A protein surface that mixes aromatic rings, acidic side chains and the edge of a β-strand poses a threefold chemical problem: a binder must cover the nonpolar groups, accommodate the charges and pair with exposed backbone. The target here, a MoaD/ThiS family protein from a Euryarchaeota archaeon, offers such a site to a nanobody. Every structure and outcome described is computed, so all statements about binding are predictions and not measurements.

The target sequence is: MGMNKLKFTLKLFASFREAFGNSSVEYEMPEGSTAGDLVEEVLTTFPSLERFRGHVVVTINKQSVSPEIKVEEGDEVSILPPVSGG

The starting nanobody is: EVQLQASGGGLVQAGGSLRLSCAASRSIDNVLADGWYRQAPGKQRELVASISAPGNPYYPDSVKGRFAISRDNAENTVYLQMNSLKPEDTAVYYCNTRTTTGEDFWGQGTQVTVSS

Numbering is sequential along each chain and follows no antibody scheme. Initially, binder Leu32 (CDR1) lies against target Phe20, Tyr27, Thr45 and Phe46. CDR2 spans target Ala19 to Gly21 and Phe46 to Ser48, and framework Leu47 meets target Pro47. In CDR3, Arg98 hydrogen-bonds to target Thr44 and Thr45, while Thr100 and Thr101 follow the target strand. Each mutant is made from, and compared with, the best design so far, called the reference. Substitutions always concern the binder.

The mutant p.Thr100Val alters a residue that rests on target Tyr27 and pairs its backbone with Glu28. It scores below the reference. Valine keeps both interactions, so the contacts do not explain the decline, although the missing hydroxyl may matter.

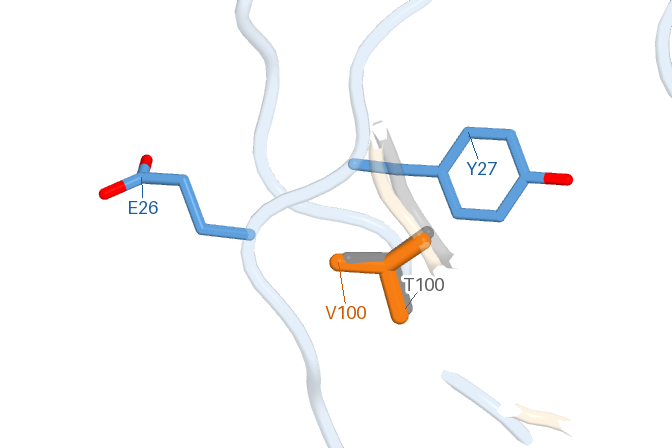
The substitution p.Thr100Val beside target Glu26 and Tyr27, with the old side chain gray, the new one orange and target residues blue. The close-ups each come from a single predicted structure, whose polar contacts are dashed; the text counts only contacts that most of the models share.

In p.Ser52Tyr + p.Thr101Ile, the original residues touch target Phe46 and Glu28, respectively. The pair ranks far lower, and no reliable complex is predicted. Either larger side chain could be responsible.

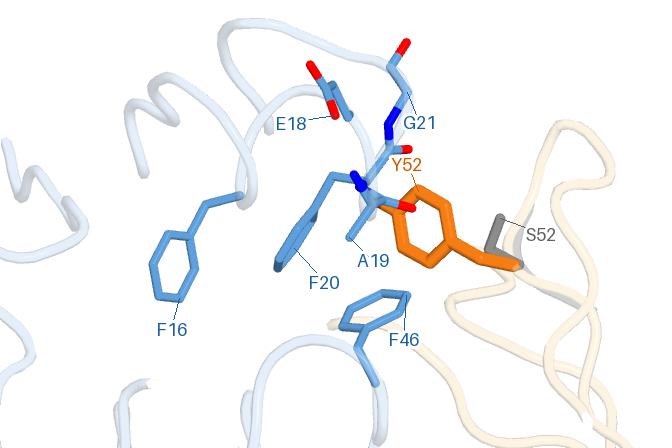
The p.Ser52Tyr mutant laid onto the reference pose, near target Ala19, Phe20 and Phe46.

The substitution p.Thr100Trp returns to the threonine beside target Tyr27 and Glu28. This mutant scores far below the reference. Its placement is uncertain, perhaps because an indole cannot fit where the two backbones pair.

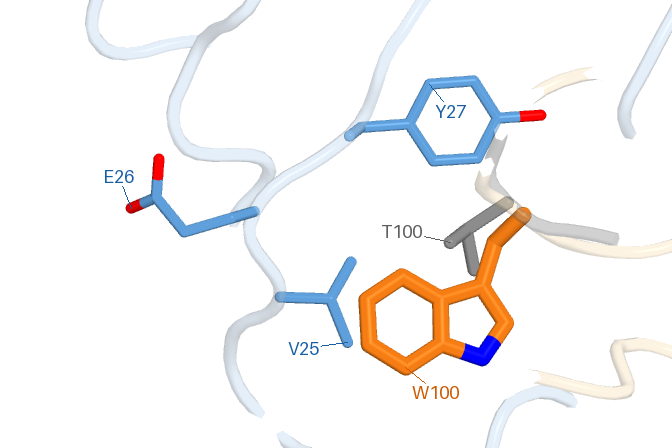
The substitution p.Thr100Trp with target Val25, Glu26 and Tyr27.

With p.Leu32Met + p.Pro54Trp, both the leucine on the target's aromatic cluster and the proline over target Ala19, Phe20 and Gly21 are replaced. The ranking drops sharply, and the model finds no dependable binding mode. The new residues remain hydrophobic, which suggests that shape matters at one or both positions.

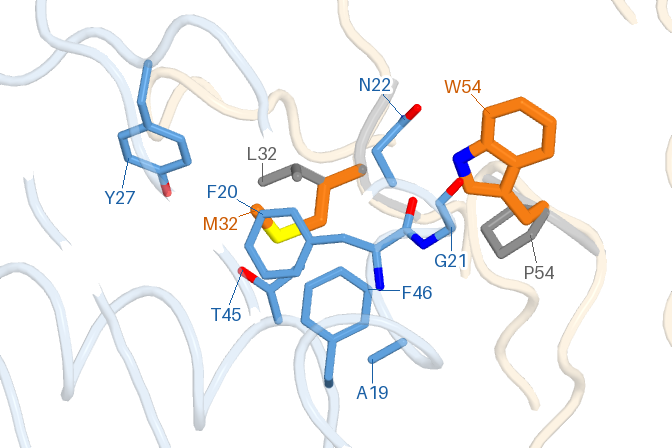
The p.Leu32Met + p.Pro54Trp mutant overlaid on the reference pose, with target Phe20, Gly21, Tyr27 and Phe46.

The CDR2 mutant p.Ser50Arg + p.Tyr58Glu changes a serine that grazes target Pro47 and a tyrosine that covers Pro47 and Ser48. It ranks much lower. Arg50 hydrogen-bonds to the backbone of target Thr45, Glu58 to Ser48, and both contact Phe46, but binder Pro54 leaves target Ala19. New polar bonds apparently cannot compensate for charges beside a nonpolar patch and a shifted loop.

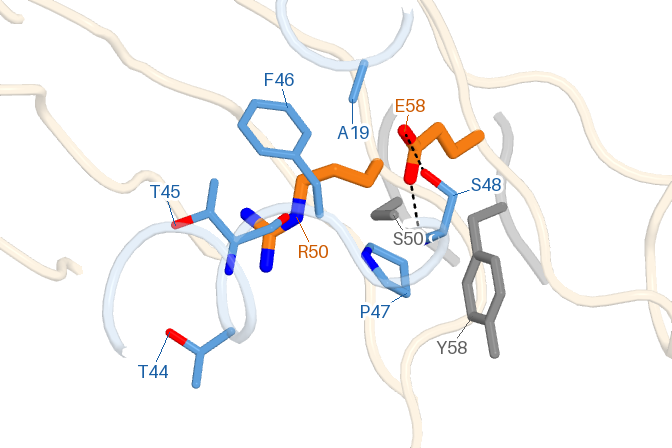
The pair p.Ser50Arg + p.Tyr58Glu around target Thr45, Phe46, Pro47 and Ser48.

In CDR1, p.Asn30Gly removes a side chain with no persistent target contact. The mutant scores above the reference and replaces it. Glycine makes no steady contact either, and binder Arg98 loses its hydrogen bond to target Thr44. The interface thus offers no explanation, though glycine may ease the loop's conformation.

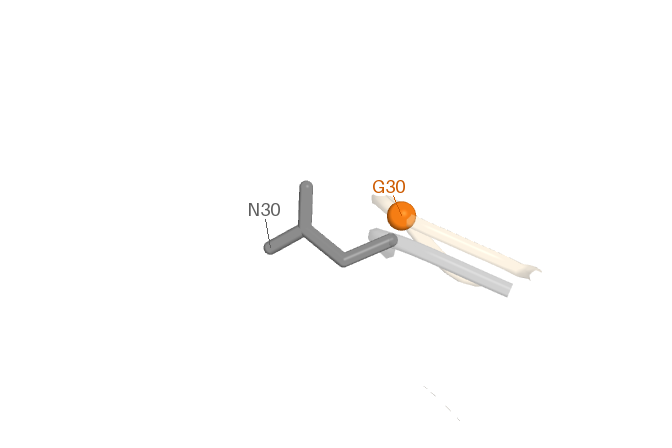
The substitution p.Asn30Gly, with no target residue near enough to be drawn.

The mutant p.Tyr58Trp + p.Gly102Ser exchanges the tyrosine, now resting on target Pro47, and a CDR3 glycine that brushes Lys5 and Glu28. It ranks higher and becomes the reference. Trp58 covers target Pro47 and Ser48, while Ser102 hydrogen-bonds to Glu41 and the backbone of Glu28. A broader ring and added contact at the strand are both plausible causes, but their shares cannot be separated.

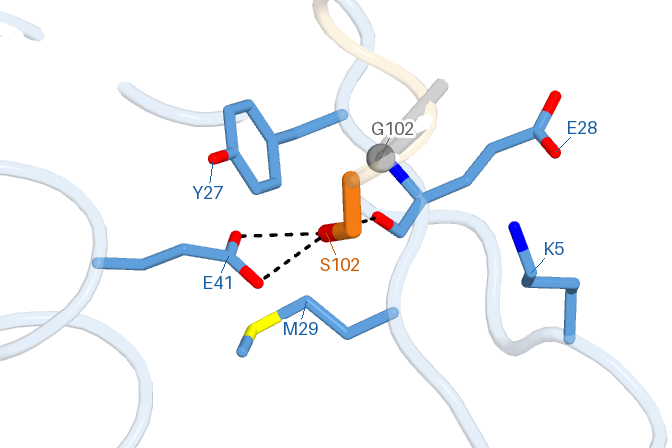
The substitution p.Gly102Ser near target Lys5, Glu28 and Glu41.

The substitution p.Leu32Glu acts on the leucine lying among target Phe20, Tyr27, Thr45 and Phe46. The result falls far below the reference, with no trustworthy pose. A carboxylate buried here would probably shed its water without finding a countercharge.

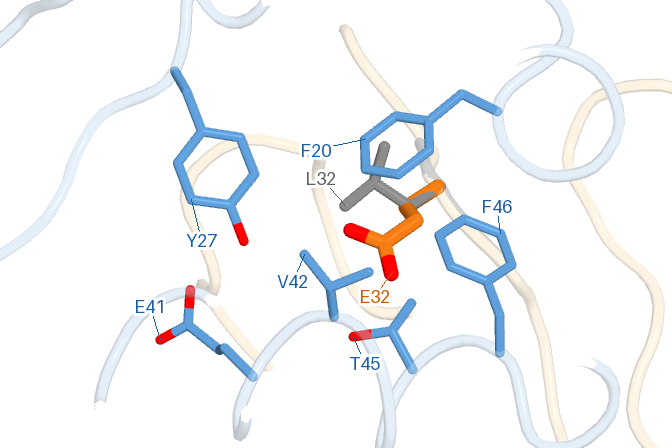
The p.Leu32Glu mutant superimposed on the reference pose, among target Phe20, Tyr27, Thr45 and Phe46.

In p.Asn56Asp + p.Thr101Ser, the CDR2 asparagine only skims target Glu18, whereas the threonine contacts Glu28 and hydrogen-bonds through its backbone to Lys5. Together they score above the reference and are carried forward. Both positions keep their contacts, and binder Ser102 gains a backbone-to-backbone hydrogen bond with target Glu28. CDR3 may sit better along the strand, but neither substitution can be credited alone.

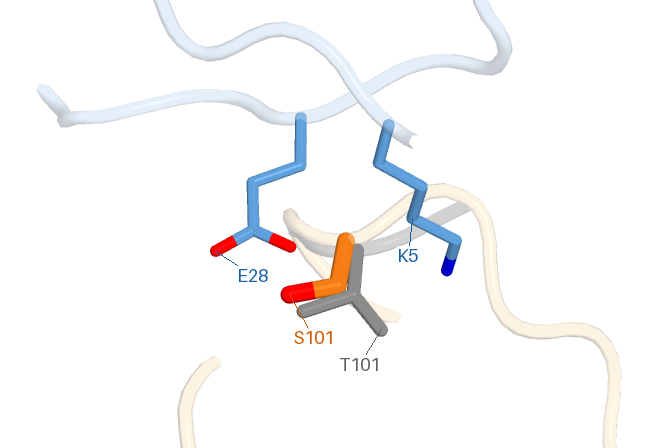
The substitution p.Thr101Ser beside target Lys5 and Glu28.

The pair p.Pro54Ser + p.Thr99Ile replaces the proline on target Ala19 to Gly21 and a CDR3 threonine in marginal contact with Tyr27. A much lower ranking follows. Ser54 only brushes target Glu18, Ala19 and Gly21, and Ile99 finds no steady partner. Loss of the proline's close fit is a likely cause, although the isoleucine may contribute.

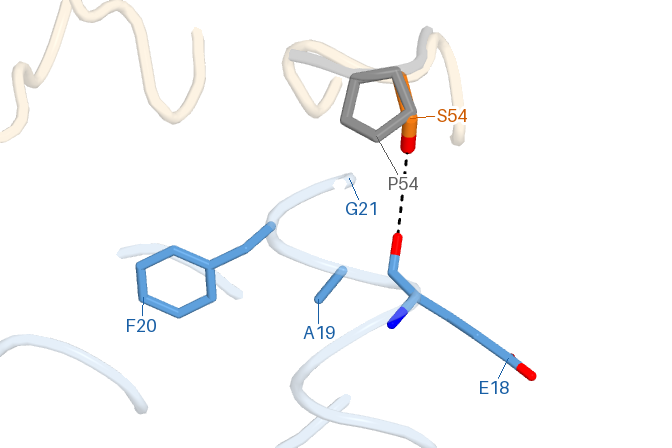
The substitution p.Pro54Ser facing target Glu18, Ala19, Phe20 and Gly21.

The mutant p.Ser102Ile alters the serine hydrogen-bonded to target Glu28 and Glu41. It scores about level with the reference, which is retained. Ile102 lies against target Met3, Lys5 and Glu28 to Pro30 and keeps a backbone hydrogen bond to Glu28, but the bond to Glu41 disappears, as do contacts made by binder Arg98 and Ser101. Added packing seems to offset these losses.

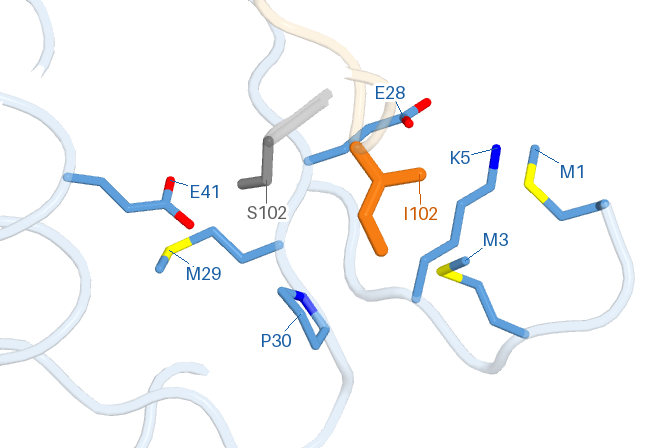
The substitution p.Ser102Ile among target Met3, Lys5, Glu28, Met29, Pro30 and Glu41.

In p.Pro54Leu + p.Trp58Asn, the proline over target Ala19 to Gly21 changes along with the tryptophan over Pro47 and Ser48. This mutant ranks far lower and cannot be placed with confidence. Giving up both the rigid proline and the broad indole presumably unsettles CDR2.

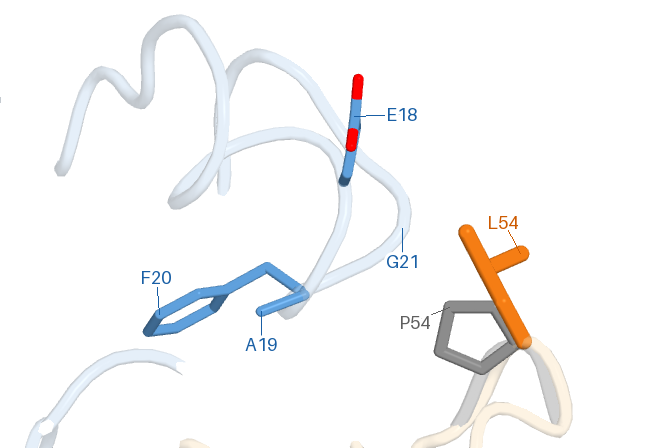
The substitution p.Pro54Leu with target Glu18, Ala19, Phe20 and Gly21.

The substitution p.Ser50Trp enlarges a residue that now sits against target Pro47. It scores far below the reference. Trp50 contacts target Thr45 to Pro47 and hydrogen-bonds to the Thr45 backbone, and binder Arg98 bonds to Thr44 and Thr45. However, binder Ser52, Pro54 and Trp58 lose target Phe46, Ala19 and Ser48, respectively. As arginine may have done here, the large side chain seems to wedge CDR2 away.

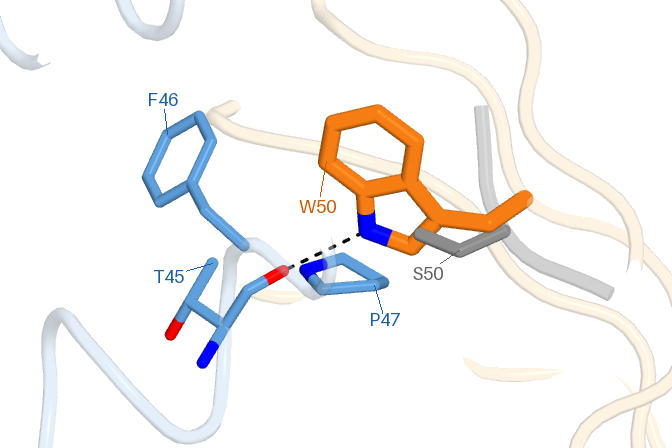
The substitution p.Ser50Trp against target Thr45, Phe46 and Pro47.

The CDR1 mutant p.Ala33Leu extends a residue in light contact with target Thr45 and Phe46. It ranks much lower. Leu33 presses on both, and binder Arg98 gains a hydrogen bond to Thr45, but binder Ser50, Ser52 and Arg98 lose their packing against target Pro47, Phe46 and Thr44. The extra bulk probably displaces its neighbours.

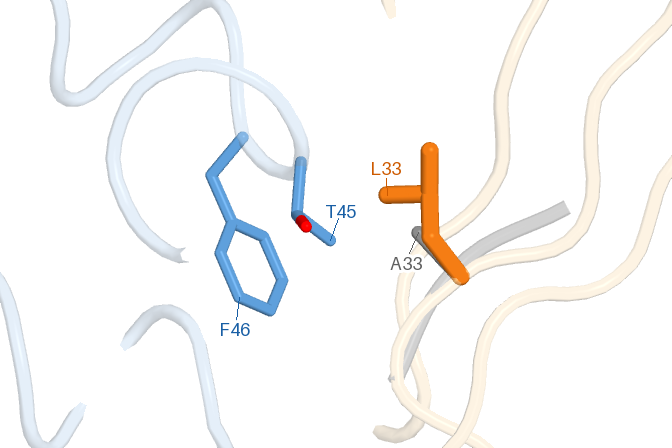
The substitution p.Ala33Leu next to target Thr45 and Phe46.

With p.Thr100Ser + p.Ser102Asp, the original threonine touches target Val25 and Tyr27, both residues pair with the Glu28 backbone, and the serine also bonds to Glu41. The ranking is essentially unchanged, and the reference stays. Ser100 keeps Tyr27 and the backbone pairing, consistent with a small hydroxyl-bearing residue suiting this position. Asp102 contacts target Lys5 and Glu28 to Pro30 but approaches the like charge of Glu41. Binder Arg98 regains hydrogen bonds to target Thr44 and Thr45, so gains and losses may cancel.

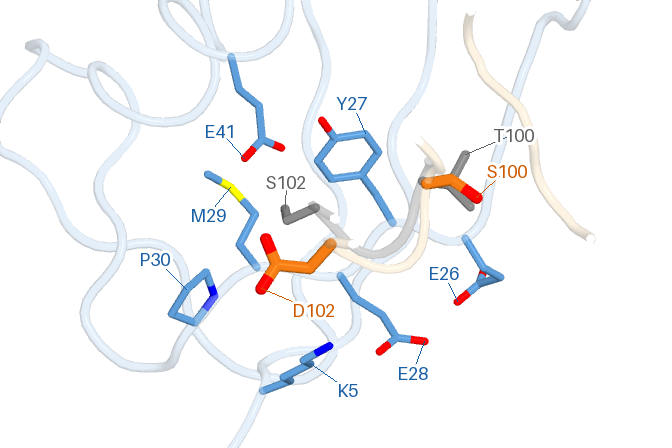
The pair p.Thr100Ser + p.Ser102Asp along target Lys5, Tyr27, Glu28, Pro30 and Glu41.

On its own, p.Ser52Tyr replaces the serine against target Phe46. The mutant scores far below the reference and yields no credible complex. Tyrosine is therefore enough to disrupt the predicted pose in this background, probably through crowding, and could also account for the earlier double mutant.

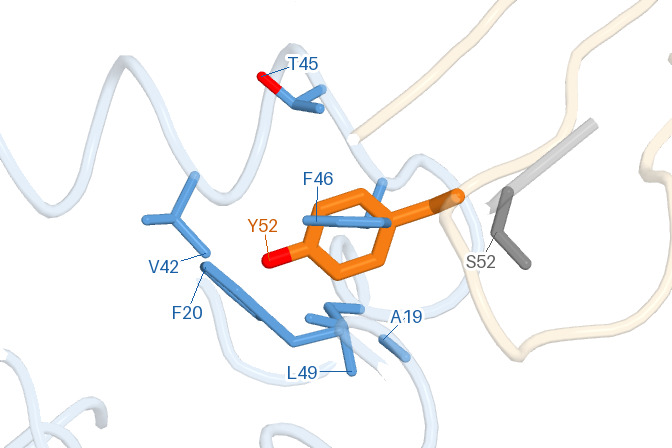
The p.Ser52Tyr mutant laid onto the reference pose, near target Phe20, Val42, Phe46 and Leu49.

The best design overall carries p.Asn30Gly + p.Asn56Asp + p.Tyr58Trp + p.Thr101Ser + p.Gly102Ser. It ranks far higher than the start, and its interface is predicted with confidence.

Its sequence is: EVQLQASGGGLVQAGGSLRLSCAASRSIDGVLADGWYRQAPGKQRELVASISAPGDPWYPDSVKGRFAISRDNAENTVYLQMNSLKPEDTAVYYCNTRTTSSEDFWGQGTQVTVSS

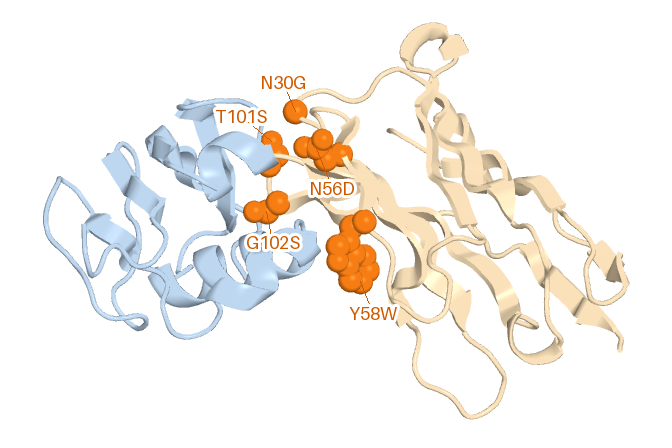
The final complex, with the target pale blue, the binder pale orange and side chains that differ from the start as orange spheres.

For this target, the predictions favor a binder with leucine at position 32 against target Phe20 and Phe46, proline at 54 over Ala19 to Gly21, and an aromatic ring at 58 over Pro47 and Ser48, supported by binder Leu47 and Arg98. Positions 33, 50 and 52 are best kept small. CDR3 should pair its backbone with target Glu28, with threonine or possibly serine at 100. Position 102 is more permissive, and glycine at 30, aspartate at 56 and serine at 101 accompany higher rankings. The changes to avoid are charge in the aromatic cluster, a bulky ring at 100, and large side chains that gain local contacts around target Phe46 at the expense of their neighbours.